The target was an XRE family transcriptional regulator from Bacilli.

Target sequence: MKYARWLRQKRKEKKMTQAEVAKALGVSRETISSWERQRCRPTLEFTEQIFQLYECSDEEILSFFS

Starting minibinder sequence: SDERKEKIAIRLFKIVVKVAKRKLKDKTKSKKEKLKVVKKAISQLKSIAEFVSDELSSEKVEKLMKKAMKIAKELKKEVKKLS

In silico complex, binder last:
């Protein structure tokens, strides 16, 4: 259950800022920051959009959950 | 909506099964390694169900958990057949 670390690492792999991810998802930068600090969890729908944004493989998708 | 969230969870379960079945067909894996594949798949099904539990009614969470348990049982049987 390390989704916050996963999100941060994936964003850095794609070389995107929190502001760029926020713009792509239609949320505030503070929302991205709060997810990556484990302050709150993204909804299932946002999680799916994140997998699409980061172009995740099946294995990468599953690593989010374990 | 609950319908959309339920569909997403089921799609994720299908990904778990797809990845697990591919690994179970790998003839270079020992029976011990294949049992680890199933154990990890069961853990992933459980984690997905837990992840959605805050967003769905308890009735729909229970339905998803029953589906995950059925999948886990089927994967265990496949390892027994392959060994």
């Amino acid at each position: 259950m390390k989704y916050a670390r996963w999100l941060r690492q994936k964003r850095k792999e794609k070389k995107m800022t929190q502001a760029e991810v926020a713009k792509a998802l239609g949320v505030s930068r503070e929302t991205i920051s709060s997810w990556e600090r484990q302050r709150c969890r993204p909804t299932l729908e946002f999680t799916e959009q994140i997998f699409q944004l980061y172009e995740c493989s099946d294995e990468e998708i599953l690593s989010f959950f374990s | 909506s609950d319908e959309r969230k339920e569909k997403i969870a089921i799609r994720l379960f299908k990904i778990v099964v797809k990845v697990a079945k591919r690994k179970l067909k790998d003839k270079t894996k020992s029976k011990k390694e294949k049992l680890k594949v199933v154990k990890k798949a069961i853990s992933q099904l459980k984690s997905i169900a837990e992840f959605v539990s805050d967003e769905l009614s308890s009735e729909k969470v229970e339905k998803l958990m029953k589906k995950a348990m059925k999948i886990a049982k089927e994967l265990k049987k496949e390892v027994k057949k392959l060994s």

Every structure here was a computed model of the binder with its target, and every binding outcome was predicted from such models rather than measured.

## Design 1

Swapping the binder's isoleucine 8 to threonine and valine 19 to tyrosine lowered predicted affinity, so the starting design remained the incumbent. The smaller Thr8 still lay against target Leu44 and Glu48 but no longer reached Glu45. Tyr19 added target Asp58 to valine's contacts with Glu59 and Leu62, while nearby binder Arg22 lost its salt bridge to target Glu59. The ring may have displaced that pairing, though either swap could have caused the decline.

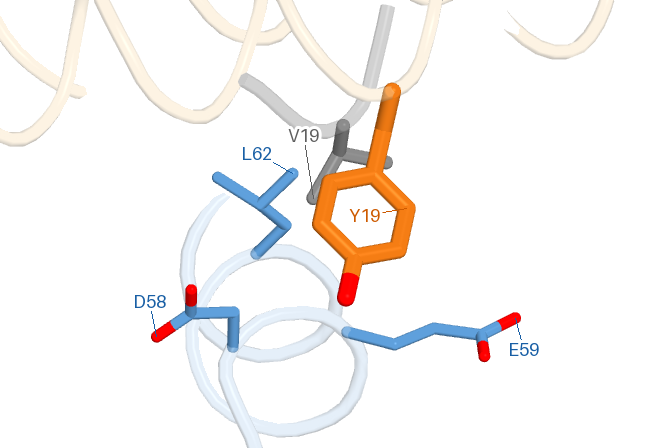
Valine 19 to tyrosine, with the old side chain in gray, the new one in orange, and target Asp58, Glu59 and Leu62 in blue. In every panel, a dashed line is a polar contact in that particular model; the discussion ignores those that don't recur across predictions.

## Design 2

With lysine 5 to arginine and leucine 12 to arginine, the binder ranked about level with the incumbent, and neither swap was kept. Arg5 touched target Leu44 and Glu45 as lysine had. Arg12 preserved leucine's contact with target Phe65 and added a hydrogen bond to Thr47, a salt bridge to Glu48 and packing against Phe51. The cost of partly burying a charge may have offset these new interactions.

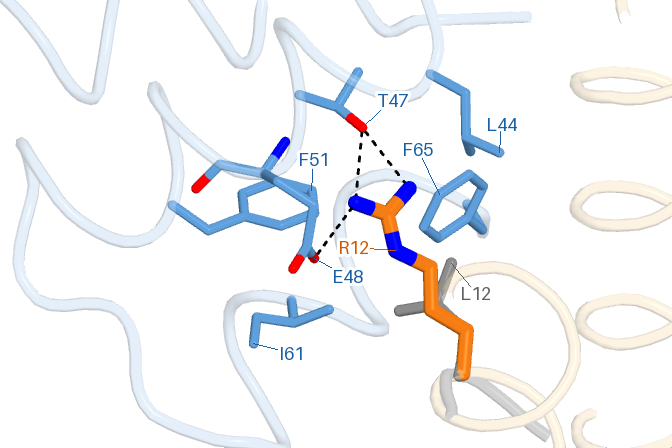
Leucine 12 to arginine, among target Thr47, Glu48, Phe51 and Phe65.

## Design 3

Isoleucine 8 to aspartate and arginine 11 to tyrosine, both in the binder's first helix, left predicted affinity about the same and were not retained. Asp8 stayed against target Leu44 and Glu48 but lost Glu45, and it put a negative charge near that of Glu48. Tyr11 gave up arginine's salt bridge to the same glutamate and found no lasting partner. These seemingly unfavorable contacts did not explain the level result, which suggested that the bridge was dispensable.

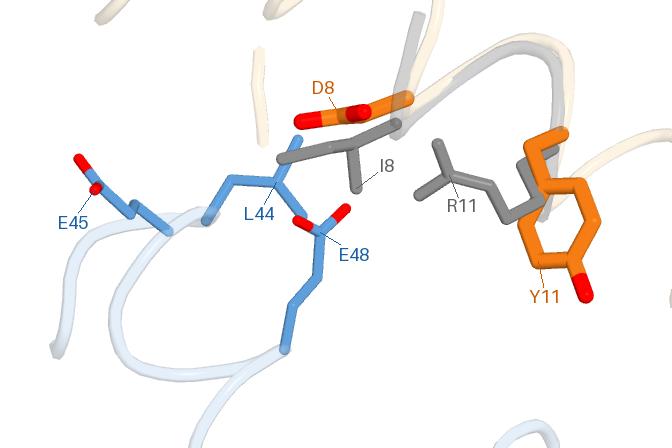
Isoleucine 8 to aspartate and arginine 11 to tyrosine, opposite target Leu44, Glu45 and Glu48.

## Design 4

A binder carrying isoleucine 15 to leucine and serine 47 to asparagine was predicted to bind about as well as the incumbent, which stayed. Leu15 kept the contacts with target Asp58 and Leu62 and also reached Ile61. In the second helix, Asn47 rested against target Phe65 and hydrogen-bonded to its backbone, just as serine had. Each replacement apparently had enough of the original chemistry to do the same job.

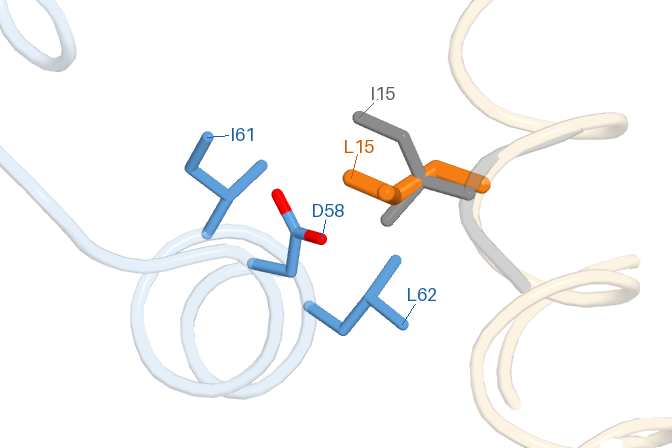
Isoleucine 15 to leucine, beside target Asp58, Ile61 and Leu62.

## Design 5

The ranking hardly moved when the binder took serine 1 to aspartate and glutamine 44 to asparagine, and both swaps were dropped. At the binder's N-terminus, either residue only grazed target Glu45. Gln44 had leaned on target Leu62, whereas the shorter Asn44 merely brushed Leu62 and Ser66. Glutamine's packing there therefore seemed to contribute little.

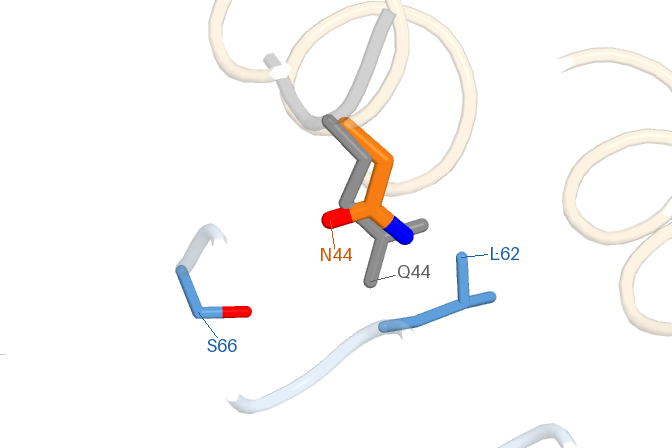
Glutamine 44 to asparagine, near target Leu62 and Ser66.

## Design 6

After arginine 4 to glutamine and isoleucine 15 to tryptophan, the binder was predicted to bind far more weakly, and the incumbent stood. Position 4 made only glancing contact before and after. Ile15 had sat against target Asp58 and Leu62, while Trp15 met Asp58 and Ile61 and left Leu62. Binder Gln44 also stopped packing against that leucine and hydrogen-bonded to its backbone instead. An indole too bulky for a site that had accepted leucine was the likelier cause, although the swaps were not separated.

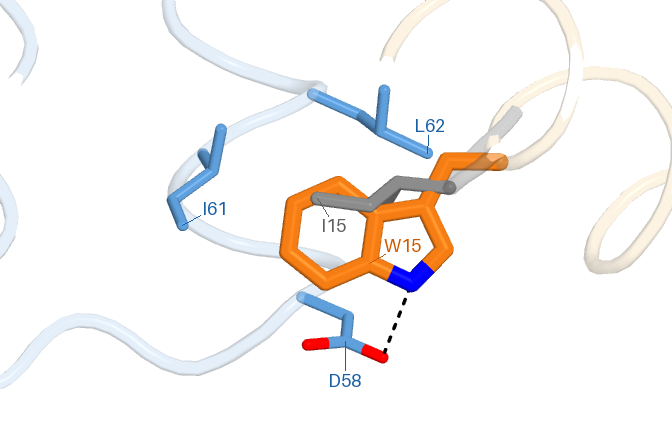
Isoleucine 15 to tryptophan, with target Asp58, Ile61 and Leu62.

## Design 7

Arginine 4 to valine and glutamate 55 to aspartate made no clear difference to the binder's predicted affinity and were not carried forward. Val4, like arginine, only skimmed the target. In the second helix, Asp55 preserved the salt bridge to target Arg41, the packing against Leu44 and the hydrogen bond to that leucine's backbone. It lost contact with target Thr43 but also drew away from the like charge of Glu45. The shorter acid appeared to be an adequate substitute.

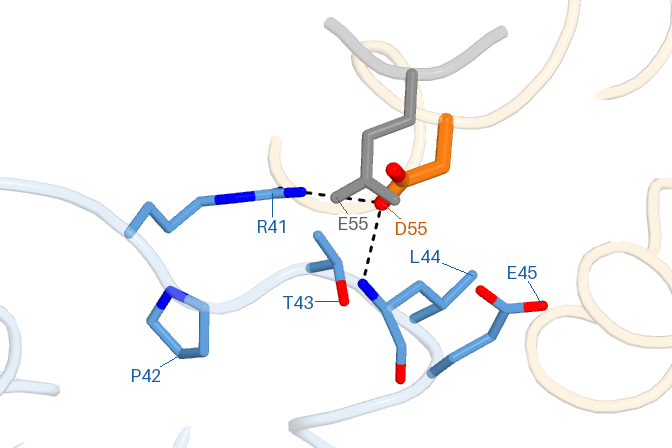
Glutamate 55 to aspartate, alongside the target stretch from Arg41 to Glu45.

## Design 8

Pairing lysine 5 to arginine with valine 16 to phenylalanine gave a binder that ranked much like the incumbent and did not replace it. Arg5 kept lysine's contacts with target Leu44 and Glu45 and formed a salt bridge to the latter. Despite its size, Phe16 scarcely met target Leu62, against which valine had rested. Salt bridges also appeared from binder Arg4 to target Glu48 and from binder Asp54 to target Arg41. Such pairs compete with water, which may be why no net benefit emerged.

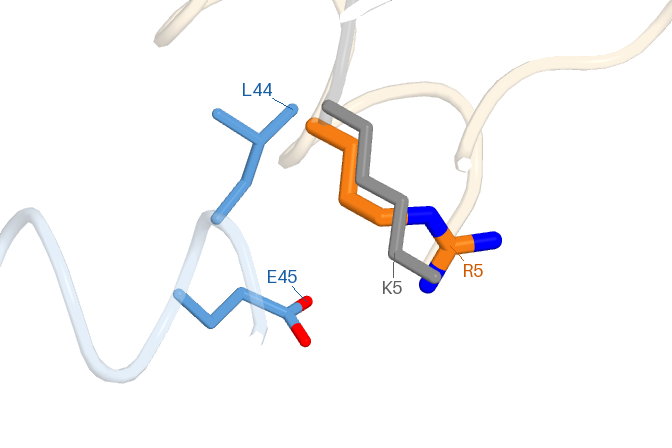
Lysine 5 to arginine, next to target Leu44 and Glu45.

## Design 9

With glutamine 44 to histidine and lysine 66 to arginine, the binder was predicted to bind more tightly and became the incumbent. His44 lay against target Leu62, as glutamine had, and position 66 in the binder's third helix had no persistent target contact with either residue. The contacts thus offered no clear explanation. A flat, less flexible imidazole might have suited the leucine surface, but an indirect effect of Arg66 could not be excluded.

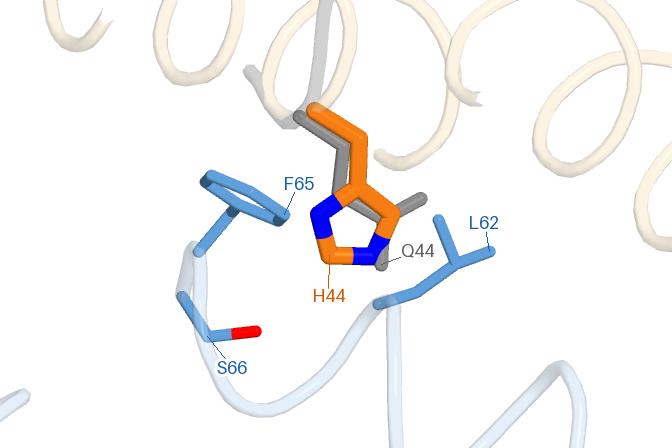
Glutamine 44 to histidine, facing target Leu62, Phe65 and Ser66.

## Design 10

Arginine 22 to lysine and isoleucine 48 to tyrosine, made on the new incumbent, sent predicted affinity sharply down and were discarded. Although still positive, binder Lys22 did not maintain arginine's salt bridge to target Glu59. Binder Tyr48 touched target Phe65 as isoleucine had, but its larger ring and polar hydroxyl may have fitted that hydrophobic spot poorly. The loss could have come from either swap or both.

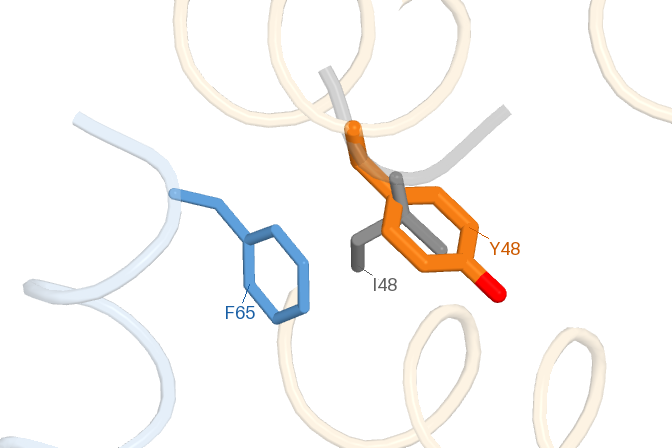
Isoleucine 48 to tyrosine, beside target Phe65.

## Design 11

The binder with lysine 18 to asparagine and glutamate 55 to threonine ranked worse, leaving the incumbent in place. Neutral Asn18 lost the salt bridge to target Asp58. Glu55 had paired with target Arg41, lain along Thr43 and Leu44, and hydrogen-bonded to the Leu44 backbone, whereas Thr55 managed only a faint touch on Arg41. Removing charged anchors from both helices plausibly explained the result, without showing which mattered more.

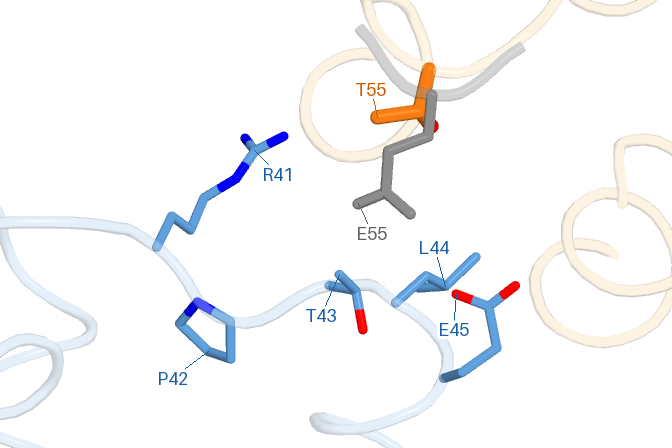
Glutamate 55 to threonine, with target Arg41, Thr43 and Leu44.

## Design 12

Swapping the binder's arginine 22 to leucine and glutamate 55 to arginine weakened predicted binding, and neither change was kept. Leu22 had no charge to offer target Glu59 and fell out of regular contact. Arg55 found hydrogen bonds to the backbone of target Arg41 and Pro42, but it abandoned glutamate's hold on Leu44 and put a positive charge beside Arg41. The new bonds probably could not make up for the lost salt bridges and added repulsion.

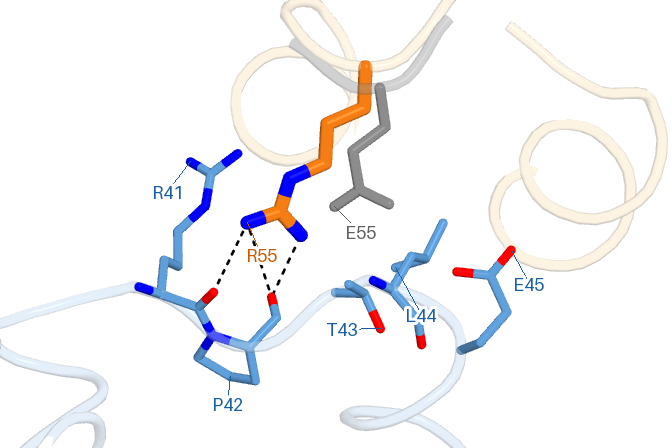
Glutamate 55 to arginine, near target Arg41, Pro42 and Leu44.

## Design 13

Lysine 5 to tyrosine and isoleucine 48 to valine left the binder's rank essentially unchanged, so the incumbent stayed. Its Lys5 had contacted target Glu45, whereas Tyr5 settled against target Leu44. Val48 retained isoleucine's contact with target Phe65. Position 5 again looked tolerant, and a slightly smaller branched hydrophobic residue seemed sufficient at position 48.

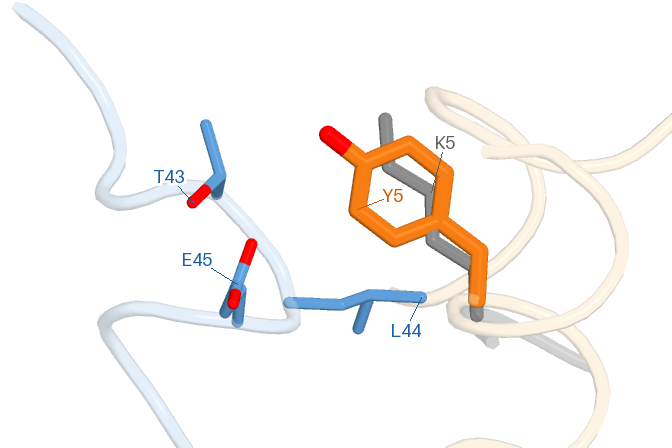
Lysine 5 to tyrosine, opposite target Thr43, Leu44 and Glu45.

## Design 14

Combining arginine 4 to tyrosine with glutamate 55 to threonine produced a binder that was predicted to bind worse and was set aside. Tyr4 kept arginine's contact with target Glu45 and gained a hydrogen bond to Glu48. Thr55 held none of glutamate's interactions with target Arg41, Thr43 and Leu44. Threonine had now accompanied a decline with two different partner swaps, which pointed to the missing acid as the shared cause.

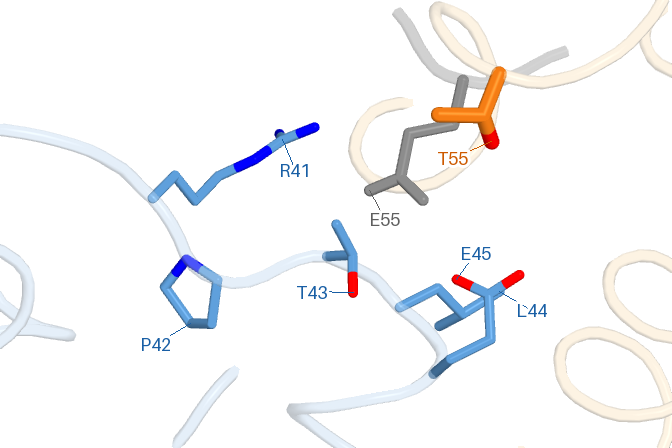
Glutamate 55 to threonine, beside the target segment from Arg41 to Glu45.

## Design 15

When the binder took aspartate 2 to arginine and arginine 11 to glycine, predicted affinity rose, and this design became the incumbent. Position 2 had no stable target contact before or after, and Gly11 gave up the salt bridge to target Glu48. Elsewhere, binder Lys5 formed a salt bridge with target Glu45, and binder Asp54 with target Arg41. The benefit may have been indirect, through a small shift in pose or a more positive helix tip near the acidic target surface. Neither swap could be credited alone.

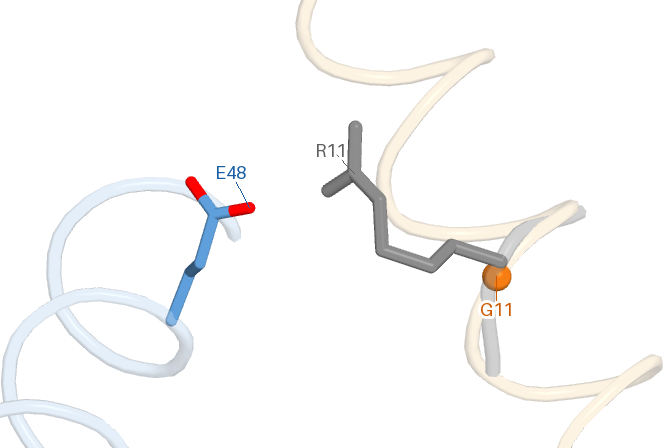
Arginine 11 to glycine, across from target Glu48.

## Design 16

Phenylalanine 51 to methionine and glutamate 55 to phenylalanine, both in the binder's second helix, ranked worse than the new incumbent and were dropped. Met51 still contacted target Leu44, Phe64 and Phe65 and added Thr47, but lost the packing and backbone hydrogen bond with Arg41. Phe55 covered target Thr43 and Leu44 without glutamate's salt bridge or hydrogen bond. Hydrophobic contact alone apparently could not replace the polar grip around target Arg41.

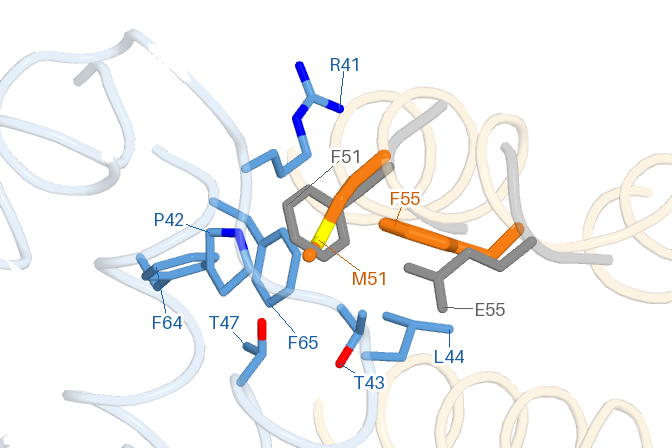
Phenylalanine 51 to methionine and glutamate 55 to phenylalanine, among target Arg41, Thr43, Leu44, Phe64 and Phe65.

## Design 17

With valine 19 to threonine and phenylalanine 51 to tryptophan, the binder's predicted affinity held steady, and the incumbent was retained. Thr19 stayed on target Leu62 but lost valine's contacts with Asp58 and Glu59. Trp51 preserved phenylalanine's interactions, including the backbone hydrogen bond to target Arg41, and extended to target Tyr3. That site seemed to have room for a larger aromatic ring, though opposing effects of the swaps might have canceled.

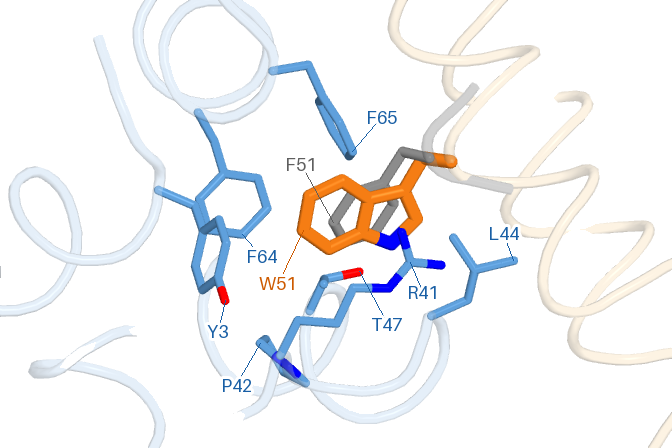
Phenylalanine 51 to tryptophan, with target Tyr3, Arg41, Leu44, Phe64 and Phe65.

## Design 18

A binder bearing leucine 12 to lysine and arginine 22 to glycine was predicted to bind more weakly and was not kept. Lys12 maintained the contact with target Phe65, reached Phe51 and Ile61, and formed a salt bridge to Glu48. However, binder Arg4 lost its own bridge to that glutamate, and binder Ser1 lost a backbone hydrogen bond to target Glu45. Gly22 could not pair with target Glu59. Since a positive residue at position 12 had been tolerated in design 2, losing Arg22 was the more likely cause.

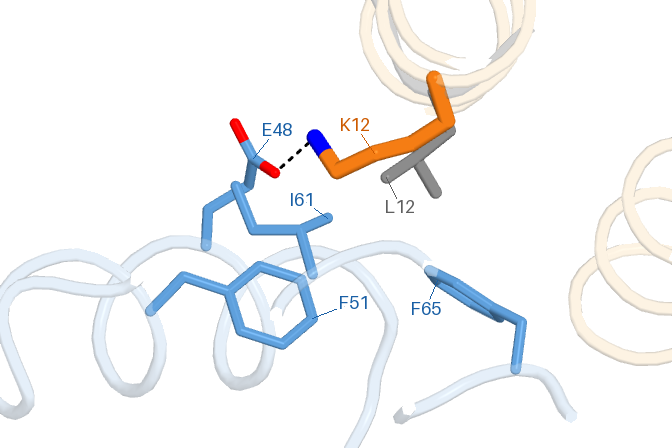
Leucine 12 to lysine, amid target Glu48, Phe51, Ile61 and Phe65.

## The final incumbent

Design 15 was the best overall and ranked better than the starting binder. It carried aspartate 2 to arginine, arginine 11 to glycine, glutamine 44 to histidine and lysine 66 to arginine. Its interface was modeled with confidence and included a hydrogen bond from binder His44 to target Ser66.

Final sequence: SRERKEKIAIGLFKIVVKVAKRKLKDKTKSKKEKLKVVKKAISHLKSIAEFVSDELSSEKVEKLMRKAMKIAKELKKEVKKLS

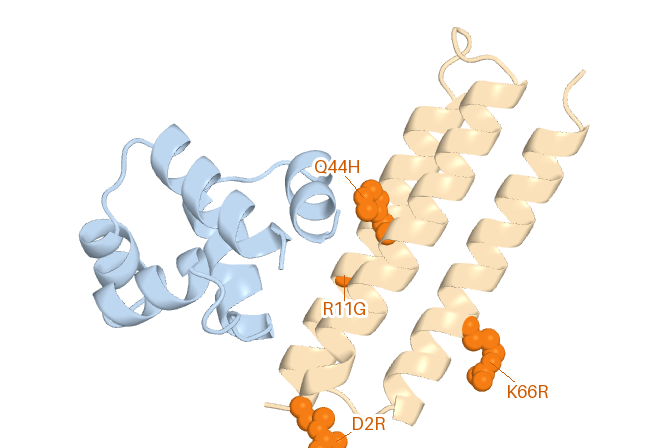
The whole final complex, with the target in pale blue, the binder in pale orange and the side chains that differ from the start as orange spheres.

## What the predictions favored

The predictions favored a hydrophobic face, formed by the binder's first two helices, over target Leu44, Leu62, Phe64 and Phe65. Binder Ile8 and Val52 met target Leu44, binder Leu12 and Ile48 met target Phe65, and binder Ile15 and Val19 met target Leu62. Modest aliphatic side chains suited binder positions 15 (isoleucine or leucine) and 48 (isoleucine or valine), and position 19 accepted valine or threonine. Position 51 accommodated a large aromatic, either phenylalanine or tryptophan. Serine or asparagine at 47 supplied a hydrogen bond to the target's Phe65 backbone.

Around that face, the predictions favored an acid at binder position 55, to engage target Arg41 and the Leu44 backbone, and arginine at 22, to pair with target Glu59. Every design that lost either salt bridge ranked worse, although each carried another change too. The evidence for binder Lys18 against target Asp58 was thinner. Both improvements left these anchors intact and came as pairs, His44 with Arg66 and Arg2 with Gly11.

The changes to avoid, on these predictions, were bulky aromatics at binder positions 15, 19 and 48, replacement of Arg22, and loss of the negative charge at 55. Extra contacts from positions 5 and 12 were not enough to raise predicted affinity in the designs that swapped them.